Nanobody substitutions against a YafQ family toxin

A helical phenylalanine, set among leucines and basic side chains, is the most distinctive residue of this site on a type II toxin-antitoxin system YafQ family toxin from Verrucomicrobiota. All structures and outcomes here were computed by comparing predicted interfaces, and none was measured.

Target sequence: MRRLVRTSQFKRDFKKRILIAADEVALADVLDRLVAGAPFEPRHRDHSVKGTRDRIRDCHVKSDLVLLYQIEGDIVILRRLGTHSDLFE

Starting nanobody: QVQLQESGGGLVQAGGSLRLSCAASGGTRYVSAMAWFRQAPGKAREFAAGITIGSGRTDYEDSVKGRFTISRDNAKNTMYLQMNSLKPEDTAVYYCAADLFGDADEPIREEDMYYWGKGTQVTVSS

Predicted structure:
């Protein structure tokens, strides 16, 4: 079982967003899988983000909501949360 | 979505005791910490006491240590603040707050709180 750790930017991203109940449920599902080391489904499109030394990964919580995260041993580092546009443009 | 409801505030003489309650309802699964903040008239809101949900770690502002005790009833999703040896300086509106997805070792900070109650007034007369 892994632990969750949040970056300051993740906290700002999270607070800035208006999360509806469905978004909170979808995020909780992704976080449960990360904590347990359980596989993602194809719809999550989990993949590495190129050009970073920290092995940052991109997971689609929903079609319009992306989590950027990193695994370091038994720690899941929550880096960013937002639309693909917000995070990459 | 989490709703927080405070109760237990009121008027008490210096040296007296009060017990505040904060009932959490709604989507509480990932509530990682709960805390009490207080705001005296004309002052900035300040941390009073906090508790992490997983580990049960407690933290207190220095001026309330030894007098206030925070606890939680996991079955009821309710946090309590037992306030003993109350002083006029403790007069404030007390707010319950909750954070989501936090780590057990992370400090409890006002800027990280996502859900807030409406507050309950505590007045300590001399």
């Amino acid at each position: 079982m892994r632990r969750l750790v949040r970056t300051s930017q993740f906290k700002r991203d999270f607070k800035k967003r208006i999360l509806i109940a469905a978004d909170e449920v979808a995020l909780a599902d992704v976080l449960d899988r990360l904590v347990a080391g359980a596989p993602f489904e194809p719809r999550h499109r989990d993949h590495s983000v190129k050009g970073t030394r920290d092995r940052i990964r991109d997971c689609h919580v929903k079609s319009d909501l992306v989590l950027l995260y990193q695994i370091e041993g038994d720690i899941v580092i929550l880096r960013r949360l937002g639309t693909h546009s917000d995070l990459f443009e | 979505q989490v709703q927080l409801q405070e109760s237990g505030g009121g008027l008490v003489q210096a040296g007296g005791s009060l017990r505040l309650s904060c009932a959490a309802s709604g989507g509480t699964r990932y509530v990682s910490a709960m805390a009490w903040f207080r705001q005296a008239p004309g002052k900035a809101r300040e941390f009073a006491a906090g508790i992490t949900i997983g580990s049960g770690r407690t933290d207190y502002e220095d001026s309330v240590k030894g007098r206030f005790t925070i606890s939680r009833d996991n079955a009821k999703n309710t946090m309590y603040l037992q306030m003993n040896s109350l002083k006029p300086e403790d007069t404030a509106v007390y707010y319950c707050a909750a954070d989501l997805f936090g780590d057990a070792d992370e400090p409890i900070r006002e800027e990280d709180m996502y859900y807030w109650g409406k507050g309950t007034q505590v007045t300590v007369s001399s």

Residues are numbered sequentially along each chain, without an antibody scheme. In the starting model, the binder's CDR3 lay against that phenylalanine, Phe14, and formed salt bridges to target Arg3, Arg6 and Lys11, while CDR1 met target Ala28 and Asp32. Each trial altered the best binder so far, called the parent sequence.

Trial 1. In the variant combining Tyr30 to Ser and Asp112 to Glu, the predicted interaction with the target was preserved. In CDR1, Tyr30 had packed against target Ala28 and Asp32 and hydrogen-bonded to the latter, whereas serine only grazed Ala28. In CDR3, the longer glutamate kept the salt bridge to target Lys11 and added one to Arg6. The effects could not be separated, and neither substitution was kept.

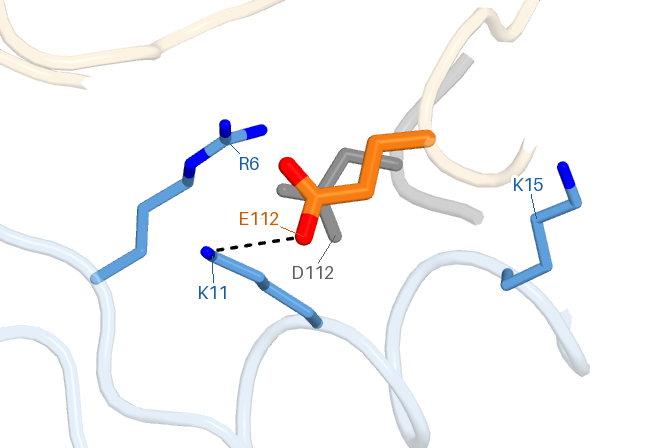
Asp112 to Glu near target Arg6, Lys11 and Lys15, with the old side chain gray, the new one orange and target residues blue. These views use one predicted model apiece and draw its polar contacts as dashes; the text follows the consensus of the predictions, so the two can differ.

Trial 2. The modelled interaction between the target and the variant with Leu100 to Gly and Asp103 to Gly suffered. Leu100 had packed on target Phe14 and made a backbone hydrogen bond to Arg6, while Asp103 had paired with Arg3 and rested on Val5. The glycines made only glancing contact. New hydrogen bonds from binder Phe101 and Tyr114 apparently did not compensate, and the pair was dropped.

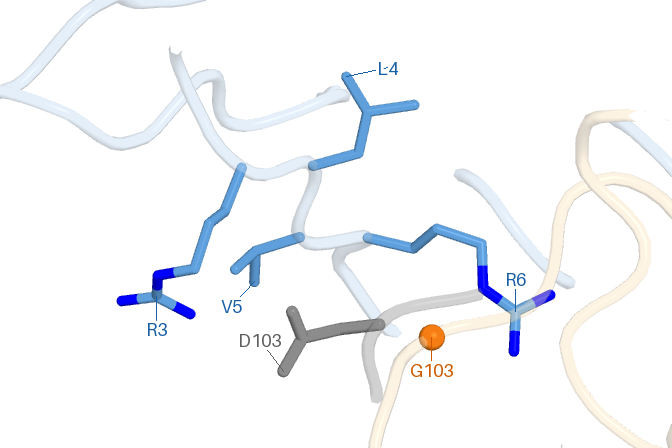
Asp103 to Gly beside target Arg3, Leu4, Val5 and Arg6.

Trial 3. When Phe101 to Tyr was applied to the binder, predicted binding went up. This CDR3 ring had packed against target Phe14, Leu27 and Leu31, a hydrophobic pocket formed by helical residues. Tyrosine retained all three and also reached Phe10. No hydrogen bond appeared for its hydroxyl, so fuller packing was the likelier explanation. This variant became the parent sequence.

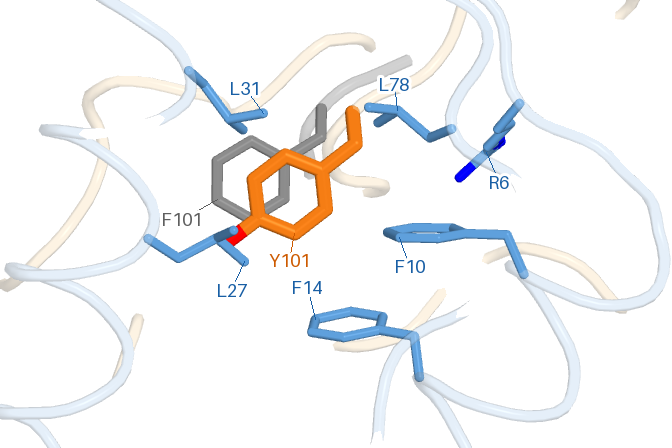
Phe101 to Tyr among target Phe10, Phe14, Leu27 and Leu31.

Trial 4. Computed binding after Leu100 to Ala was worse than that of the parent sequence. Alanine kept the backbone hydrogen bond to target Arg6 but no longer packed on Phe14, and binder Gln1 lost its hydrogen bond to the target's Leu19 backbone. A methyl group was probably too small to cover the aromatic ring, and leucine stayed.

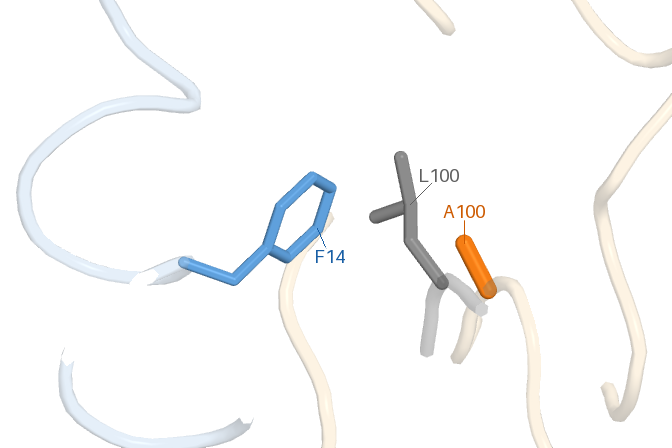
Leu100 to Ala beside target Phe14.

Trial 5. Following Tyr101 to Val, predicted affinity decreased sharply relative to the parent sequence. Valine touched target Leu31 and Arg6, with a backbone hydrogen bond to the latter, but gave up Phe10, Phe14 and Leu27. Hydrophobic character alone seemed insufficient without the reach of a ring. Tyrosine was retained.

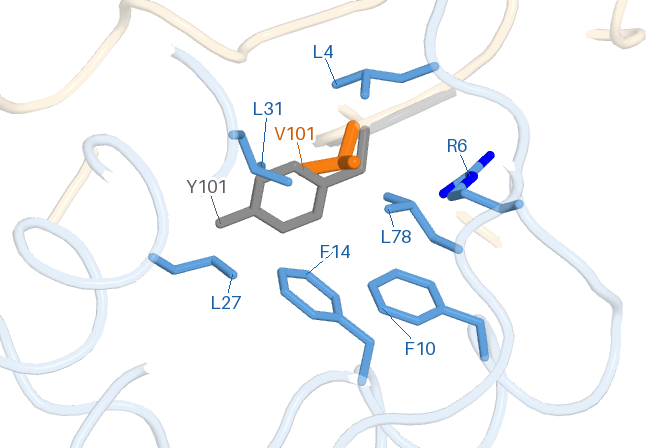
Tyr101 to Val with target Arg6, Phe10, Phe14, Leu27 and Leu31.

Trial 6. Together, Gly102 to Asp and Met113 to Asn greatly weakened predicted binding. Both original CDR3 residues had been peripheral, Gly102 brushing target Leu4 and Arg6, and Met113 brushing Lys15. The variant could not be placed reliably on the target, so contacts offered no explanation. Either substitution might have disturbed the loop's shape, and both were discarded.

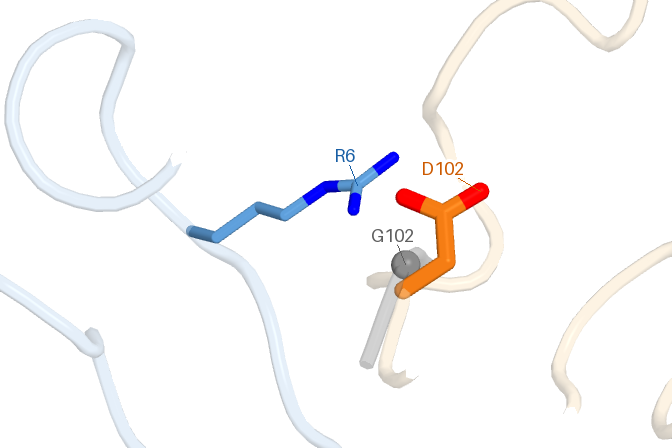
Gly102 to Asp near target Arg6, with the variant overlaid on the pose of the parent sequence.

Trial 7. In the Asp112 to Leu variant, the modelled interaction was essentially unchanged. Leucine still packed on target Lys11 but could not form the salt bridge. Binder Arg109 also ceased to lie near that lysine, and relief of this repulsion may have offset the lost attraction. With no gain, Asp112 remained.

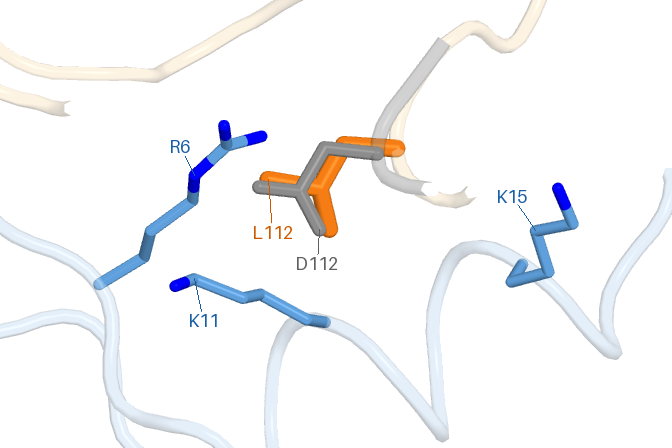
Asp112 to Leu near target Arg6, Lys11 and Lys15.

Trial 8. The predicted interaction between the target and the variant with Arg29 to Trp and Tyr101 to Arg suffered severely. Arg29 in CDR1 had formed a salt bridge with target Asp32, and Tyr101 had occupied the hydrophobic pocket. No dependable complex emerged. Removing an ion pair and introducing a charge at the pocket were both plausible causes, and neither substitution was adopted.

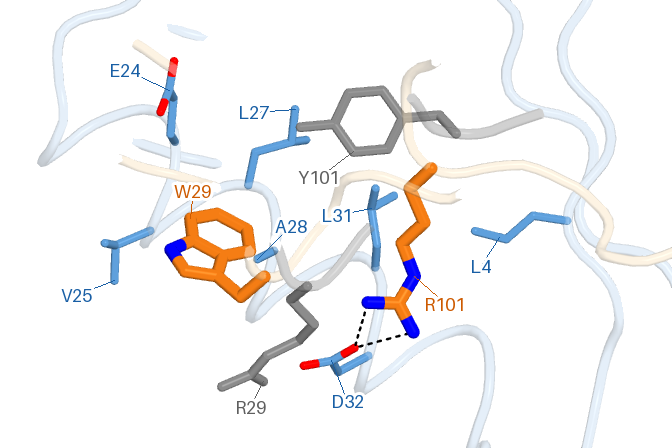
Tyr101 to Arg and Arg29 to Trp, with target Leu27, Ala28, Leu31 and Asp32.

Trial 9. With Leu100 to Val applied, predicted binding rose. Like leucine, valine packed on target Phe14 and made the backbone hydrogen bond to Arg6, although binder Tyr114 stopped packing on Lys15. The contacts did not explain the gain. Valine, branched close to the backbone, may have steadied the loop while still reaching the ring that alanine had missed. Val100 joined Tyr101 in the parent sequence.

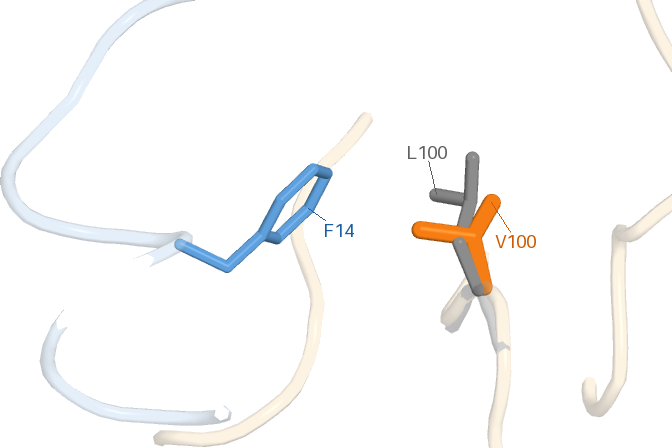
Leu100 to Val beside target Phe14.

Trial 10. Computed binding after Tyr30 to Asp and Tyr101 to Leu was far worse than that of the parent sequence. By then Tyr30 packed on target Leu4, Ala28, Leu31 and Asp32, and hydrogen-bonded to the side chain and backbone of Asp32. Aspartate, possibly repelled by that acid, held no lasting contact. Leu101 reached target Arg6, Phe10 and Phe14 but missed Leu27 and Leu31. Either loss could have contributed, and both tyrosines stayed.

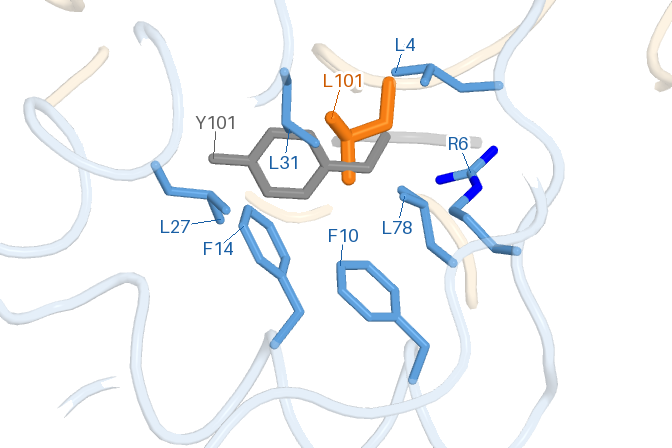
Tyr101 to Leu with target Arg6, Phe10, Phe14, Leu27 and Leu31.

Trial 11. Following Tyr114 to Trp, expected affinity fell steeply against the parent sequence. Tyr114, late in CDR3, had packed on target Phe14 and hydrogen-bonded to the backbone of Leu19 in a loop. Tryptophan packed on Phe14 and Lys15 but lost that bond. The position appeared to need a well-placed hydroxyl more than a larger ring, and tyrosine was kept.

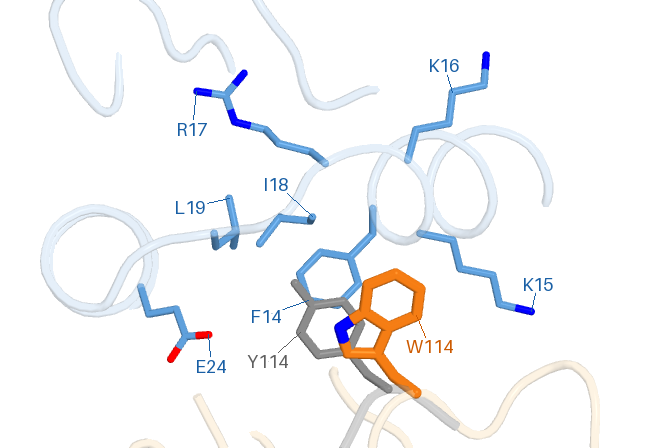
Tyr114 to Trp near target Phe14, Lys15, Arg17 and Leu19.

Trial 12. The effect of Asp99 to Lys was to weaken predicted binding drastically. Asp99 in CDR3 had formed a salt bridge with Arg6 on a target strand. The lysine variant had no trustworthy bound arrangement, plausibly because reversing the charge turned attraction into repulsion. It was not carried forward.

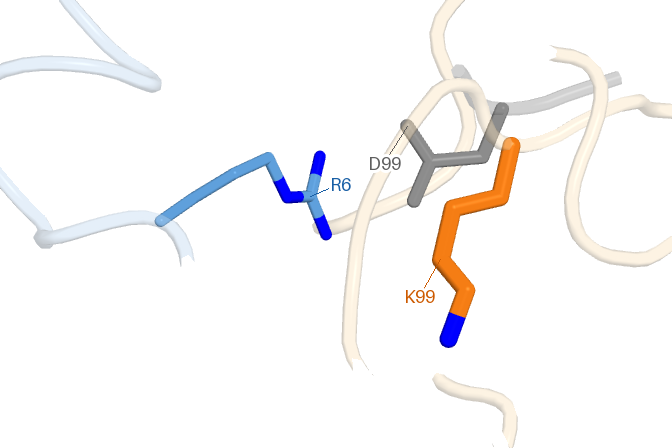
Asp99 to Lys beside target Arg6.

Trial 13. In the Tyr101 to Phe variant, the computed interaction was weakened. The restored phenylalanine packed on target Phe14, Leu27 and Leu31 but lost Phe10. This mirrored trial 3, now with Val100 alongside, and supported the inference that tyrosine filled the pocket more completely. The parent sequence stood.

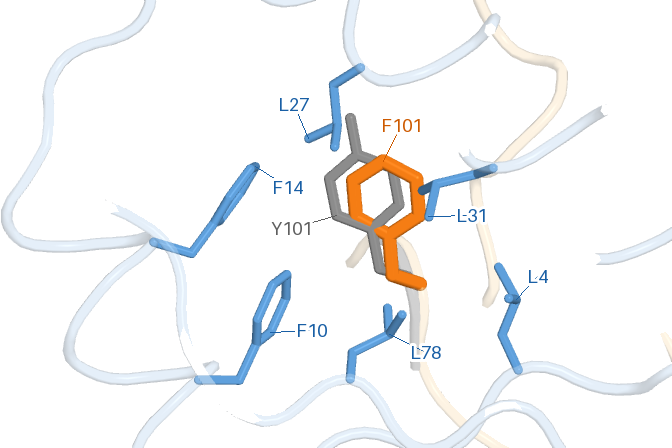
Tyr101 to Phe among target Phe10, Phe14, Leu27 and Leu31.

Trial 14. The modelled interaction between the target and the variant with Gly102 to Ser and Asp112 to Pro suffered heavily. Gly102 had only skimmed target Arg6, while Asp112 had paired with Lys11, and the variant yielded no credible placement. Since leucine had been tolerated at 112, losing the charge seemed an insufficient explanation. Proline's rigidity or the loss of glycine's flexibility may have distorted CDR3. Both were set aside.

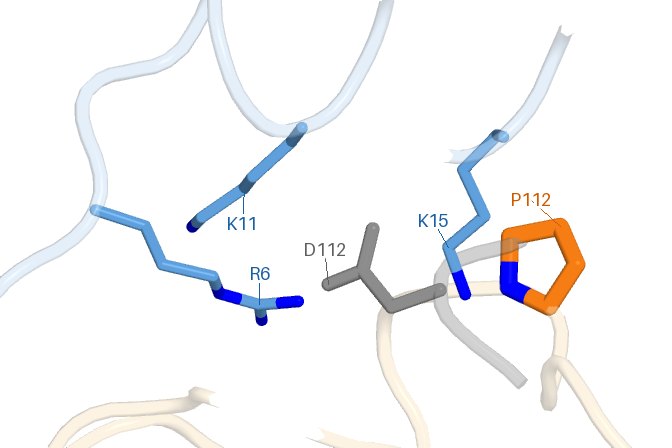
Asp112 to Pro near target Arg6, Lys11 and Lys15.

Trial 15. When Ser55 to Asn and Asp103 to Ser were applied, predicted binding went up. Position 55 in CDR2 made no persistent target contact before or after. Ser103 gave up the salt bridge to target Arg3 and the packing on Val5, and only brushed Leu4. These contacts did not account for the improvement, and neither substitution could be credited alone, though the Arg3 pairing was evidently dispensable here. Both entered the parent sequence.

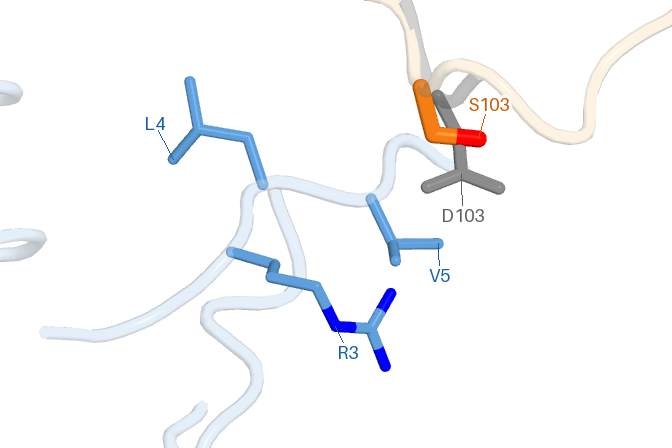
Asp103 to Ser beside target Arg3, Leu4 and Val5.

Trial 16. Predicted binding after Asp112 to Glu was worse than that of the parent sequence. As in trial 1, glutamate kept its hold on target Lys11 and added a salt bridge to Arg6, so the contacts did not explain the decline. Binder Asp99 and Glu106 already engaged that arginine, perhaps leaving little for another acid to gain. Asp112 was retained.

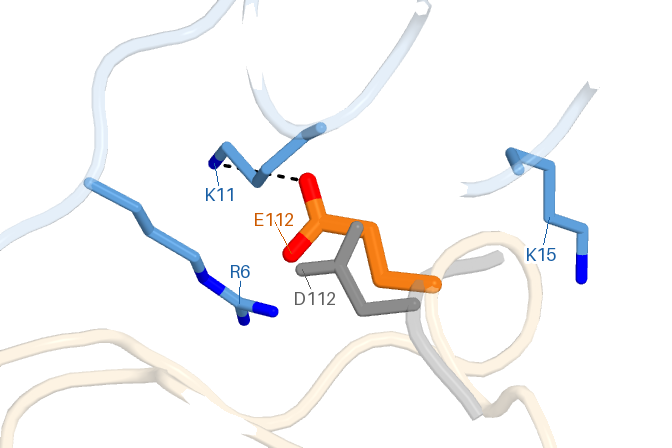
Asp112 to Glu near target Arg6, Lys11 and Lys15.

Trial 17. Following Tyr101 to Ala, modelled affinity decreased greatly relative to the parent sequence. Alanine lost all of the ring's packing and merely grazed target Leu4, Arg6 and Leu78. The binder's N-terminus also rearranged, with Gln1 losing contacts to target Leu19, Ala21 and Glu24 while Val2 gained a backbone hydrogen bond to Glu24. Emptying the pocket seemed to unsettle the wider interface, and the substitution was rejected.

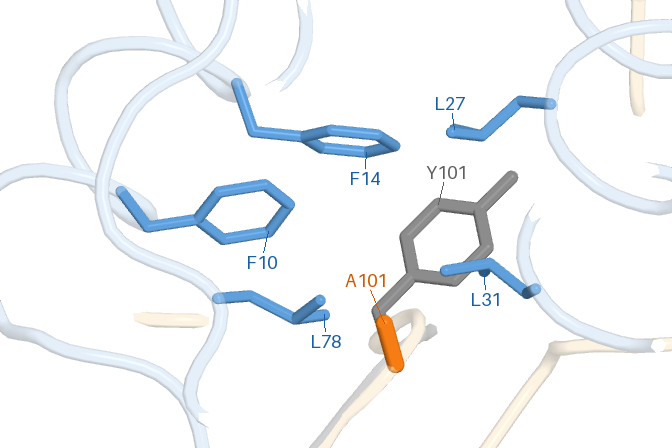
Tyr101 to Ala with target Phe10, Phe14, Leu27, Leu31 and Leu78.

Trial 18. On its own, Tyr101 to Arg markedly weakened predicted binding. Arginine lay against target Ala28 and Leu31, losing Phe10, Phe14 and Leu27, and binder Tyr30 lost its packing on Leu4 and Leu31. Length apparently could not replace a ring when it brought a charge into nonpolar surroundings. This substitution might alone have explained trial 8, and it was not kept.

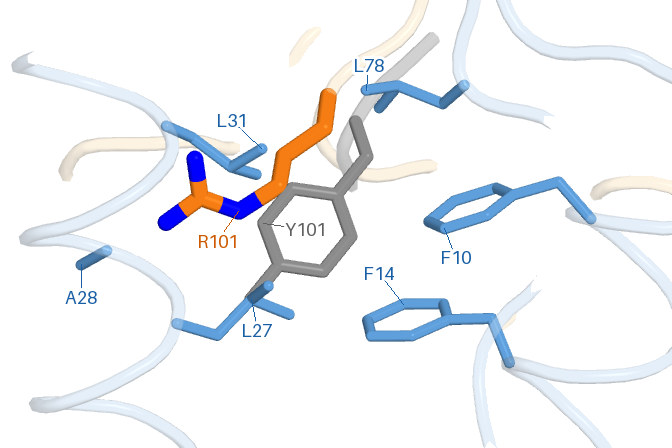
Tyr101 to Arg with target Phe10, Phe14, Leu27, Ala28 and Leu31.

Trial 19. In the Asp99 to Ile variant, the predicted interaction was greatly weakened. Isoleucine lost the salt bridge and scarcely met target Arg6. Binder Glu106 stopped packing on that arginine, although Tyr101 began to. Since a neutral residue fared badly as well as lysine, the attraction supplied by the acid probably mattered in itself. Asp99 stayed.

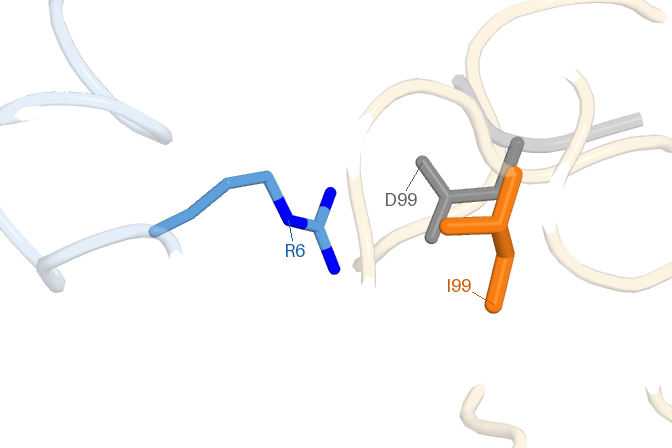
Asp99 to Ile beside target Arg6.

The best design overall came from trial 15 and carried Ser55 to Asn, Leu100 to Val, Phe101 to Tyr and Asp103 to Ser. Its interface was modelled with confidence, and it was predicted to bind far better than the starting nanobody.

Final sequence: QVQLQESGGGLVQAGGSLRLSCAASGGTRYVSAMAWFRQAPGKAREFAAGITIGNGRTDYEDSVKGRFTISRDNAKNTMYLQMNSLKPEDTAVYYCAADVYGSADEPIREEDMYYWGKGTQVTVSS

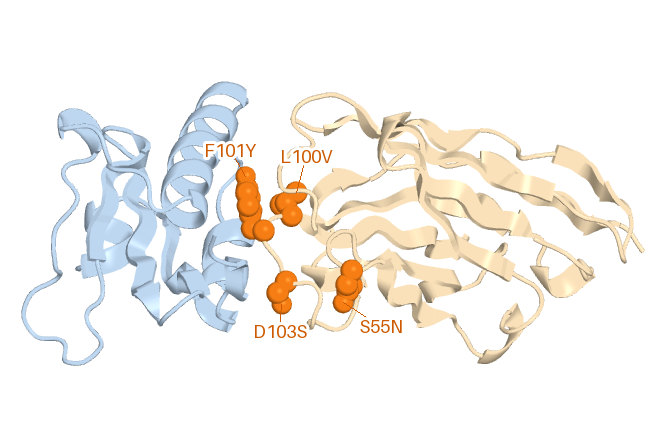
The final complex, with the target pale blue, the binder pale orange and side chains that differ from the start as orange spheres.

The predictions favored a binder built around target Phe14. They preferred tyrosine at binder position 101, spanning target Phe10, Phe14, Leu27 and Leu31, with phenylalanine second and alanine, valine and arginine far behind. Position 100 needed enough nonpolar bulk to reach Phe14, with valine ahead of leucine. Position 114 favored tyrosine, which both packed on Phe14 and hydrogen-bonded to the target's loop backbone.

Among the charged contacts, the predictions most clearly favored Asp99 opposite target Arg6. The salt bridges from positions 103 and 112 were negotiable, and an extra one from Glu112 brought no benefit. Binder Arg29 and Tyr30 stayed against target Asp32, but their individual worth was never isolated. The models argued against shrinking or charging residue 101, removing the acid at 99 and putting tryptophan at 114. Replacing Gly102 or placing proline at 112 also warranted caution, though these were tested only in paired substitutions.